Engineer: The target is a mitochondrial import inner membrane translocase subunit from Liliopsida: MATMDVDNSPELRRLLEQEKEQLMAKQMVSKLTSVCWDKCITSTPGSKFSTGETTCLSNCARRFLDMSMILAKRFQLK

The starting design is a 70-residue minibinder: SPERRRIEAIVEAAFLIVEVYAERNGGKSPETRELARALIEAAEELVRRGLVSPERVRELKRSLERVLRR

Computed backbone of the complex, before any changes:
């Protein structure tokens, strides 16, 4: 790792792409959680989510992911 | 405490959301595995900071791993 030349190392390039994908994944999880939390959680949950809270969060995630997957496929460039 | 419960609930919501992703996209896909790894890493950092119970995170990881195997 520390001995690799960034510009001429396929291994380092691969690792940097992997780090970018990890960052995008963290941002996606964070965004989905924030949006769905705001829509579905109106007061601090008890020790467990209620059935209504769980259902709302699951439906919100499904709708968001369906929209995101459609957009990603349509604008899949390369 | 109420603050700790809120943080824990947010983590629980995040795990639920990644499980939905896995159900829709396949638990073995690279994208799903990247999301799961990112979430687990974040949850473990919260455990190290004392903000979420280690036991609760272990339970959430087991549940997610079952979904990933499907």
């Amino acid at each position: 790792m520390a001995t690799m030349d960034v510009d001429n190392s396929p291994e380092l390039r691969r690792l940097l792409e992997q780090e970018k994908e990890q960052l995008m994944a963290k941002q996606m999880v964070s965004k989905l959680t924030s949006v769905c939390w705001d829509k579905c959680i109106t007061s601090t949950p008890g020790s467990k989510f209620s059935t209504g809270e769980t259902t709302c969060l699951s439906n919100c995630a499904r709708r968001f992911l369906d929209m995101s997957m459609i957009l990603a496929k349509r604008f899949q460039l390369k | 405490s109420p603050e700790r419960r809120r943080i824990e609930a947010i983590v629980e919501a995040a795990f639920l959301i990644v499980e939905v992703y896995a159900e829709r996209n396949g638990g073995k896909s690279p994208e799903t595995r990247e999301l799961a790894r990112a979430l687990i890493e974040a949850a473990e950092e919260l455990v190290r900071r004392g903000l979420v119970s280690p036991e609760r995170v272990r339970e959430l990881k087991r549940s997610l791993e079952r979904v990933l195997r499907r």

How does it sit?

Analyst: All structures and outcomes here are computed predictions, and real binding may differ. On the binder's first helix, Arg5 meets the target loop around Gly46, Ala9 and Ala13 face target Trp37 and Phe49, and Leu16, Ile17, Val20 and Tyr21 lie along the target's helices. The binder's second helix covers the target from Glu21 to Val29.

Engineer: Take R6W+L16V. Binder Arg6 grazes target Trp37, and Leu16 rests on target Thr54 and Leu57. Is that favourable?

Analyst: No, it is predicted to be unfavourable. The mutant has no reliable pose, so contacts cannot show which swap is responsible.

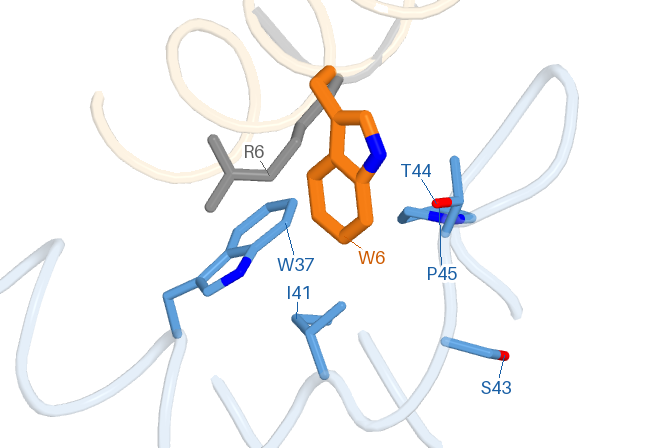
R6W laid onto the earlier pose near target Trp37, Ile41 and Pro45, with the old side chain gray, the new one orange and target residues blue. Only one of the repeated predictions is pictured each time, with dashes for its possible hydrogen bonds; only those that persist from model to model count as bonds in the text.

Engineer: In R5E+R37Y, Arg5 hydrogen-bonds to the backbone of target Gly46, and Arg37 touches target Gln22. Help, hindrance or neither?

Analyst: A predicted hindrance, with no dependable placement. Glutamate cannot donate arginine's hydrogen bond, which may contribute.

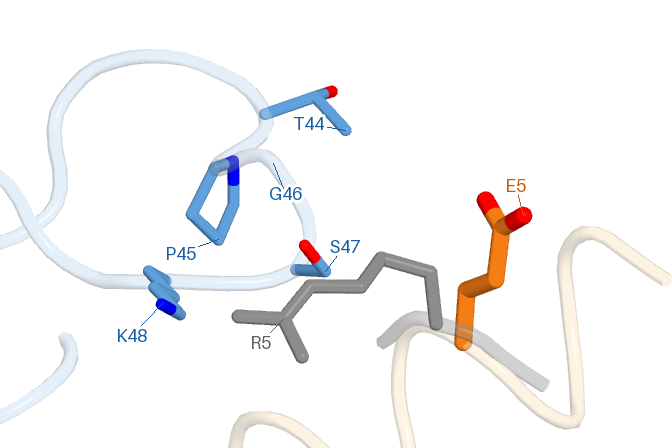
R5E beside the target loop from Thr44 to Lys48.

Engineer: Does it bind better with A9R+A38R? Ala9 sits against target Trp37, Pro45 and Phe49, and Ala38 against target Ala25 and Lys26.

Analyst: No, it is expected to bind worse. The pose is uncertain, but a long, charged side chain may fit poorly at either site.

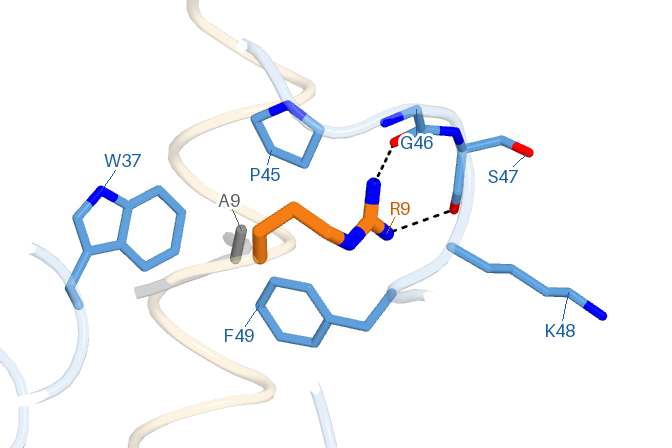
A9R near target Trp37, Pro45 and Phe49.

Engineer: Assume E23L+R37K, where Glu23 brushes target Arg62 and Arg37 meets target Gln22. Is binding predicted to drop?

Analyst: Yes, it is. No clear pose emerges to explain why, and the starting design remains the best so far.

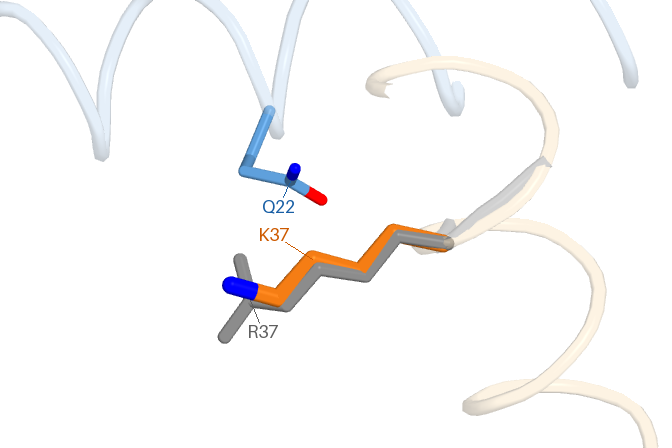
R37K laid onto the earlier pose beside target Gln22.

Engineer: Is A9G+L16I favourable? Ala9 touches target Trp37, Pro45 and Phe49, and Leu16 touches target Thr54 and Leu57.

Analyst: Yes, it is predicted to be highly favourable, and both swaps carry forward. Ile16 keeps leucine's partners and adds target Phe49 and Ser58, while Gly9 only skims the aromatic rings. Elsewhere, binder Glu34 gains a salt bridge to target Lys26, though binder Leu35 leaves target Met28. Isoleucine's shape may fit better, or glycine may let the helix settle differently; neither swap is tested alone.

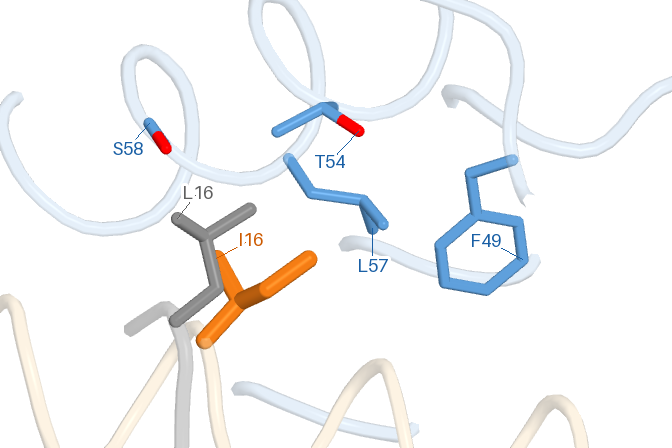
L16I among target Phe49, Thr54, Leu57 and Ser58.

Engineer: On that design, Glu12 lies against target Phe49, and Pro30 has a backbone hydrogen bond with target Gln22. What is your verdict on E12L+P30H?

Analyst: A large predicted hindrance, leaving the binder without a settled position. Proline may help shape the start of the second helix, but the glutamate could matter too.

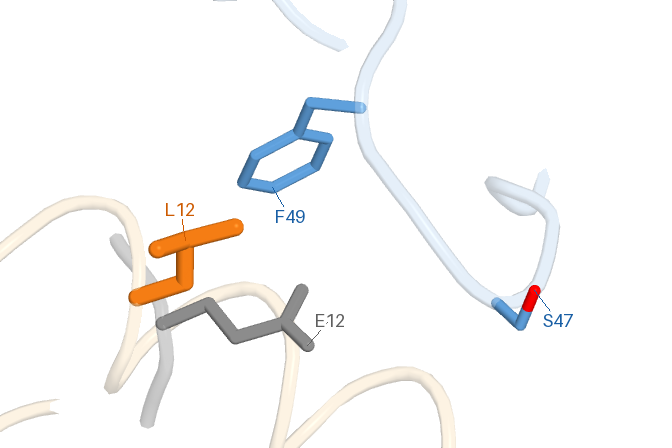
E12L beside target Ser47 and Phe49.

Engineer: Does R5S+I16V+I17Y improve binding? Arg5 now bonds to the backbone of target Pro45, Ile16 has the partners just described, and Ile17 nestles among target Val29, Leu32, Thr33, Cys36 and Ala61.

Analyst: No, modelled binding is far worse, with no trustworthy pose. Tyrosine may be too large for the site around Ile17, while the other swaps shorten side chains that made contact.

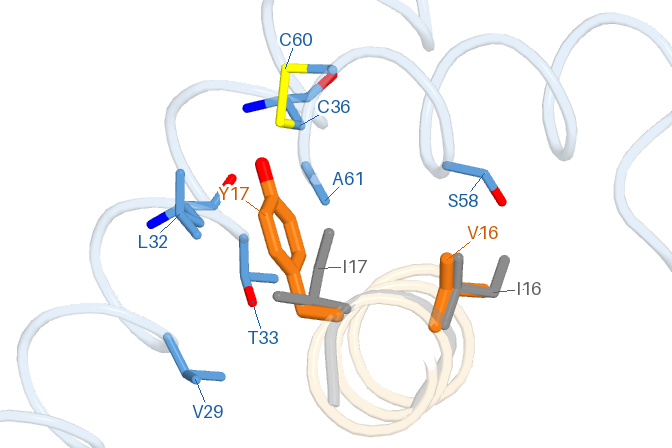
I17Y and I16V laid onto the earlier pose near target Leu32, Thr33, Cys36, Ser58 and Ala61.

Engineer: Suppose I10R+N25L. Ile10 leans on target Trp37, and Asn25 has no steady partner. Does predicted binding fall?

Analyst: No, it is predicted to rise, making this the best design so far. Arg10 stays against target Trp37 and hydrogen-bonds to target Ser34, and Leu25 reaches target Leu65. Binder Tyr21 also gains target Leu32, although binder Glu23 loses a salt bridge to target Arg62. Arginine offers a greasy stem with a polar tip, and leucine extends the hydrophobic face, so either could help.

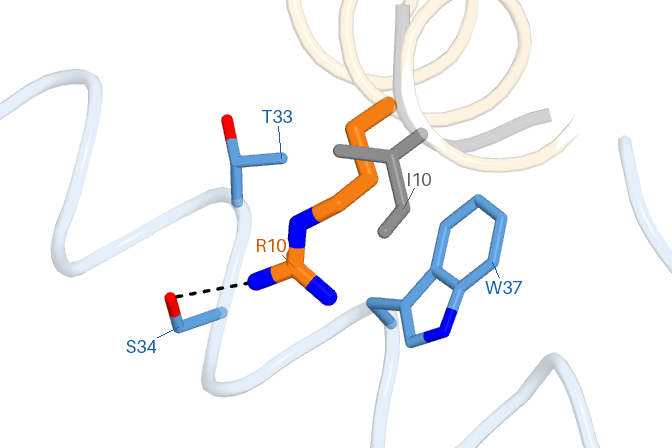
I10R with target Thr33, Ser34 and Trp37.

Engineer: Is G9M+E34L a favourable change? Gly9 hardly reaches target Trp37 and Phe49, and Glu34 sits near the like-charged target Glu21.

Analyst: It is predicted to be neutral, so neither swap is kept. Met9 contacts target Trp37, Phe49 and the adjoining loop, and Leu34 meets target Glu21 and Ala25. Binder Arg5 loses its bond to target Gly46, which may offset the added packing.

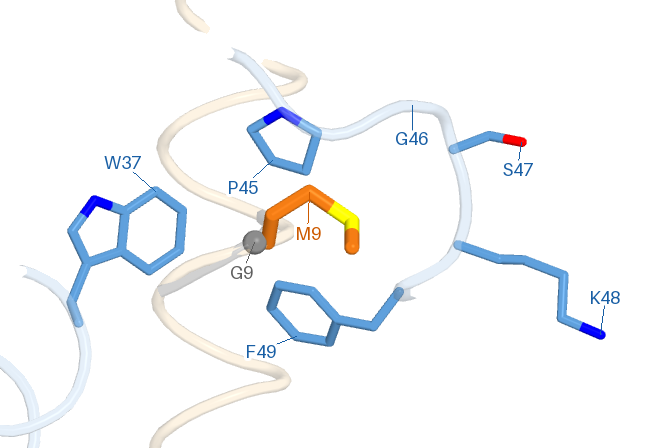
G9M beside target Trp37 and the loop from Pro45 to Phe49.

Engineer: Would I16E+A38K help or hinder? Ile16 covers target Phe49, Leu57 and Ser58, and Ala38 faces target Ala25 and Lys26.

Analyst: It is expected to hinder greatly, and the placement becomes unreliable. Both swaps are plausible causes: glutamate brings charge to a largely hydrophobic patch, and lysine would approach the positive target Lys26.

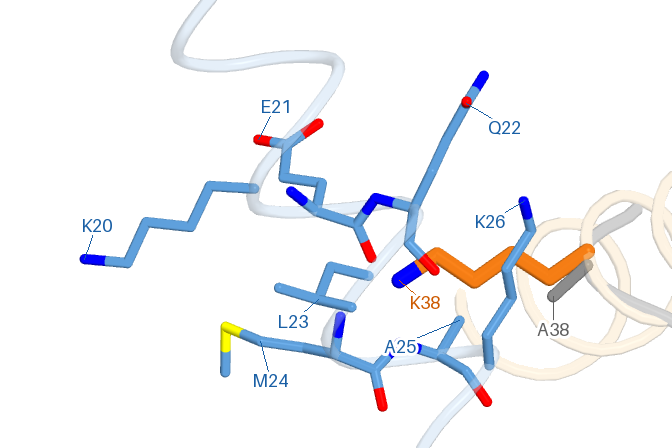
A38K laid onto the earlier pose near target Gln22, Ala25 and Lys26.

Engineer: Is binding better with V20D+L35I? Val20 contacts target Ser58, Ala61 and Arg62, and Leu35 contacts target Met28 and Val29.

Analyst: No, it is computed to be far worse. Asp20 keeps only target Ser58, and Ile35 only target Met28, though binder Val18 picks up target Val29. Lost packing and the cost of partly burying aspartate are likely reasons.

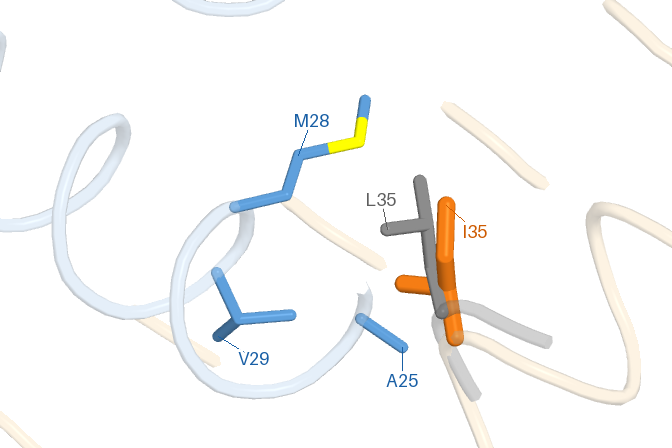
L35I near target Ala25, Met28 and Val29.

Engineer: Assume R5H+R10Q. Arg5 bonds to the backbone of target Gly46, and Arg10 bonds to target Ser34 while resting on target Trp37. Is a drop predicted?

Analyst: Yes, a drop. His5 bonds to the backbone of target Pro45 instead but loses the loop packing. Gln10 keeps target Trp37 without the Ser34 bond. Both replacements may lack arginine's reach.

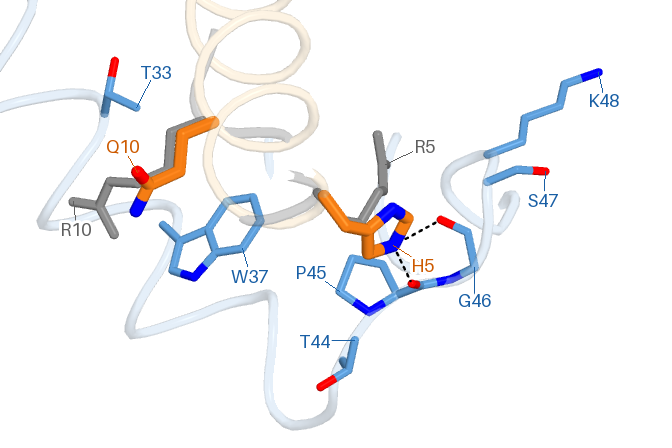
R5H and R10Q with target Trp37 and the loop from Thr44 to Lys48.

Engineer: In A13G+I16Y+L25V, Ala13 and Ile16 share target Phe49 and Leu57, and Leu25 touches target Leu65. Is this favourable?

Analyst: No, it is predicted to be very unfavourable, with no convincing pose. Tyrosine may crowd the patch, while glycine and valine suit a helix less well than the residues they replace.

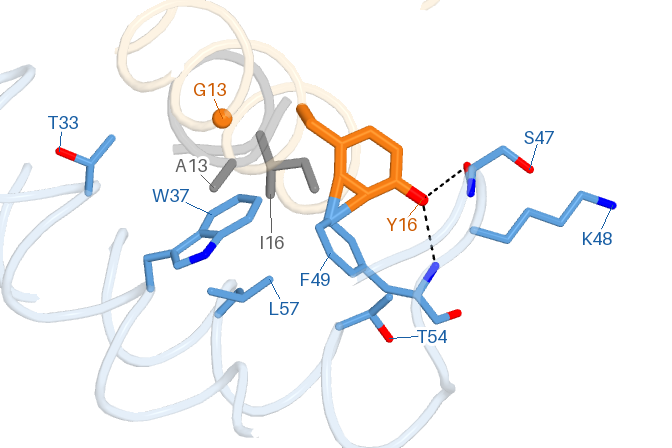
I16Y and A13G near target Trp37, Phe49, Thr54 and Leu57.

Engineer: What is the verdict on R5E+E41P? Arg5 holds the target loop at Gly46, and Glu41 forms a salt bridge with target Lys26.

Analyst: A hindrance in the prediction. Glu5 only brushes target Thr44 and Pro45, and Pro41 has no lasting contact. Losing both polar links probably hurts, and proline may also distort the second helix.

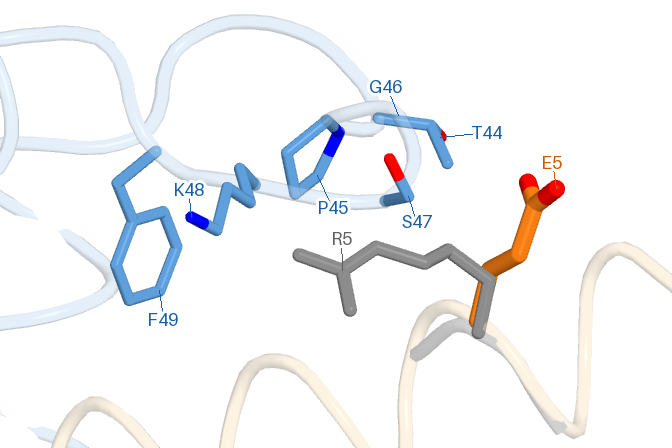
R5E along the target loop from Thr44 to Phe49.

Engineer: Does R5L+R6H+E34A bind better? Arg5 has that same loop bond, Arg6 lies on target Trp37, and Glu34 is near target Glu21.

Analyst: No, predicted binding is about the same, and the mutant is set aside. Leu5 skims the loop, His6 keeps target Trp37, and Ala34 grazes target Gln22 and Ala25. Relief from charge repulsion may balance the lost hydrogen bond.

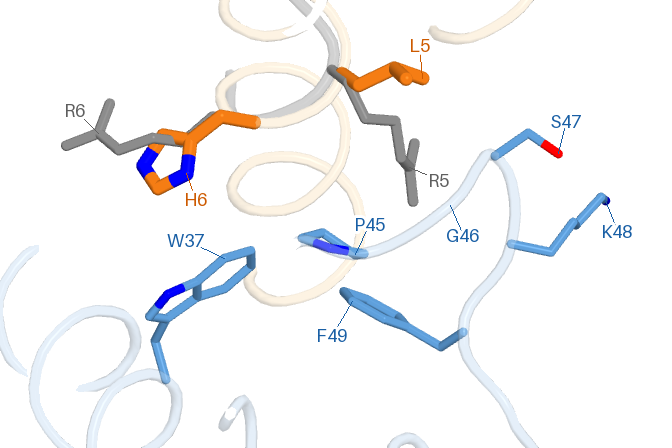
R5L and R6H near target Trp37, Pro45, Gly46 and Ser47.

Engineer: Suppose R24E+E34L+L35M. Arg24 touches target Leu65 and pairs with target Asp66, but lies near the positive target Arg62. Glu34 neighbours target Glu21, and Leu35 covers target Met28 and Val29. Is binding predicted to drop?

Analyst: No, it is predicted to rise, and these swaps are kept. Glu24 forms a salt bridge with target Arg62 and still touches Leu65. Leu34 rests against target Glu21, Met35 keeps leucine's partners, and binder Val18 gains target Val29. Removing two like-charge pairings is a plausible reason, but no swap is isolated, and E34L also appears in a neutral mutant.

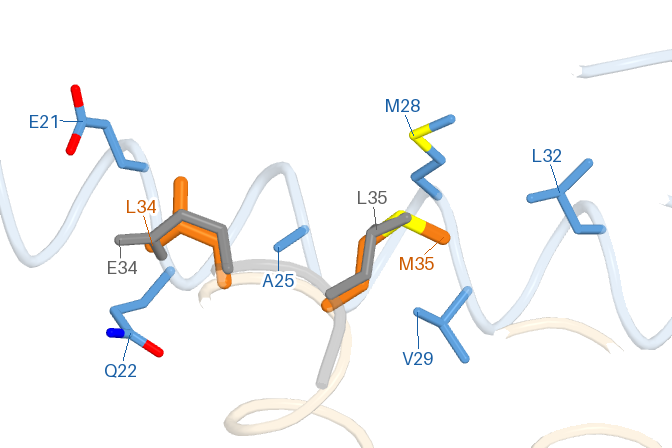
L35M and E34L near target Glu21, Ala25, Met28 and Val29.

Engineer: Which design is best overall?

Analyst: That one, carrying A9G+I10R+L16I+R24E+N25L+E34L+L35M. It has a confidently modelled interface and is predicted to bind far better than the start: SPERRRIEGRVEAAFIIVEVYAEELGGKSPETRLMARALIEAAEELVRRGLVSPERVRELKRSLERVLRR

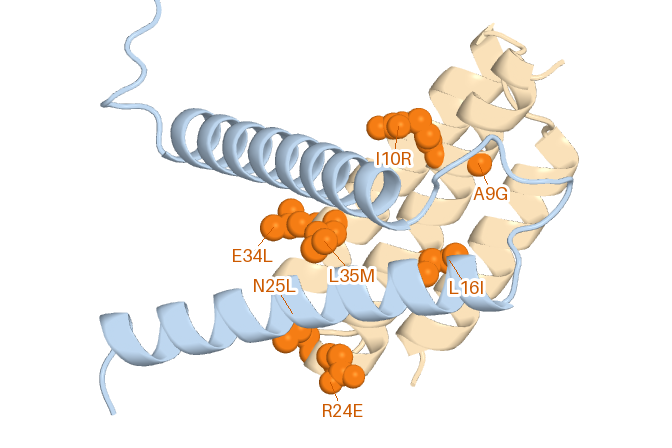
The whole final complex, with the target pale blue, the binder pale orange and side chains that differ from the start as orange spheres.

Engineer: What does this target want from a binder?

Analyst: The predictions favour a closely fitted hydrophobic face on the first helix. Binder Ala13 and Ile16 cover target Phe49 and Leu57, binder Ile17 and Val20 meet around target Ala61, and binder Tyr21 and Leu25 reach target Leu65. On the second helix, methionine or leucine at 35 covers target Met28 and Val29, and a small Ala38 faces target Ala25.

Around that face, they favour Arg5 reaching the target loop's backbone, Arg10 spanning target Ser34 and Trp37, Glu24 opposite target Arg62, and an uncharged residue at 34 beside target Glu21. The best design has glycine at 9, though methionine appears in a neutral mutant.

They disfavour mutants with acids at binder positions 5, 16 or 20, tyrosine at 16 or 17, long positive side chains at 38, or proline at 41. Every one of those swaps comes with others, so each warning remains an inference.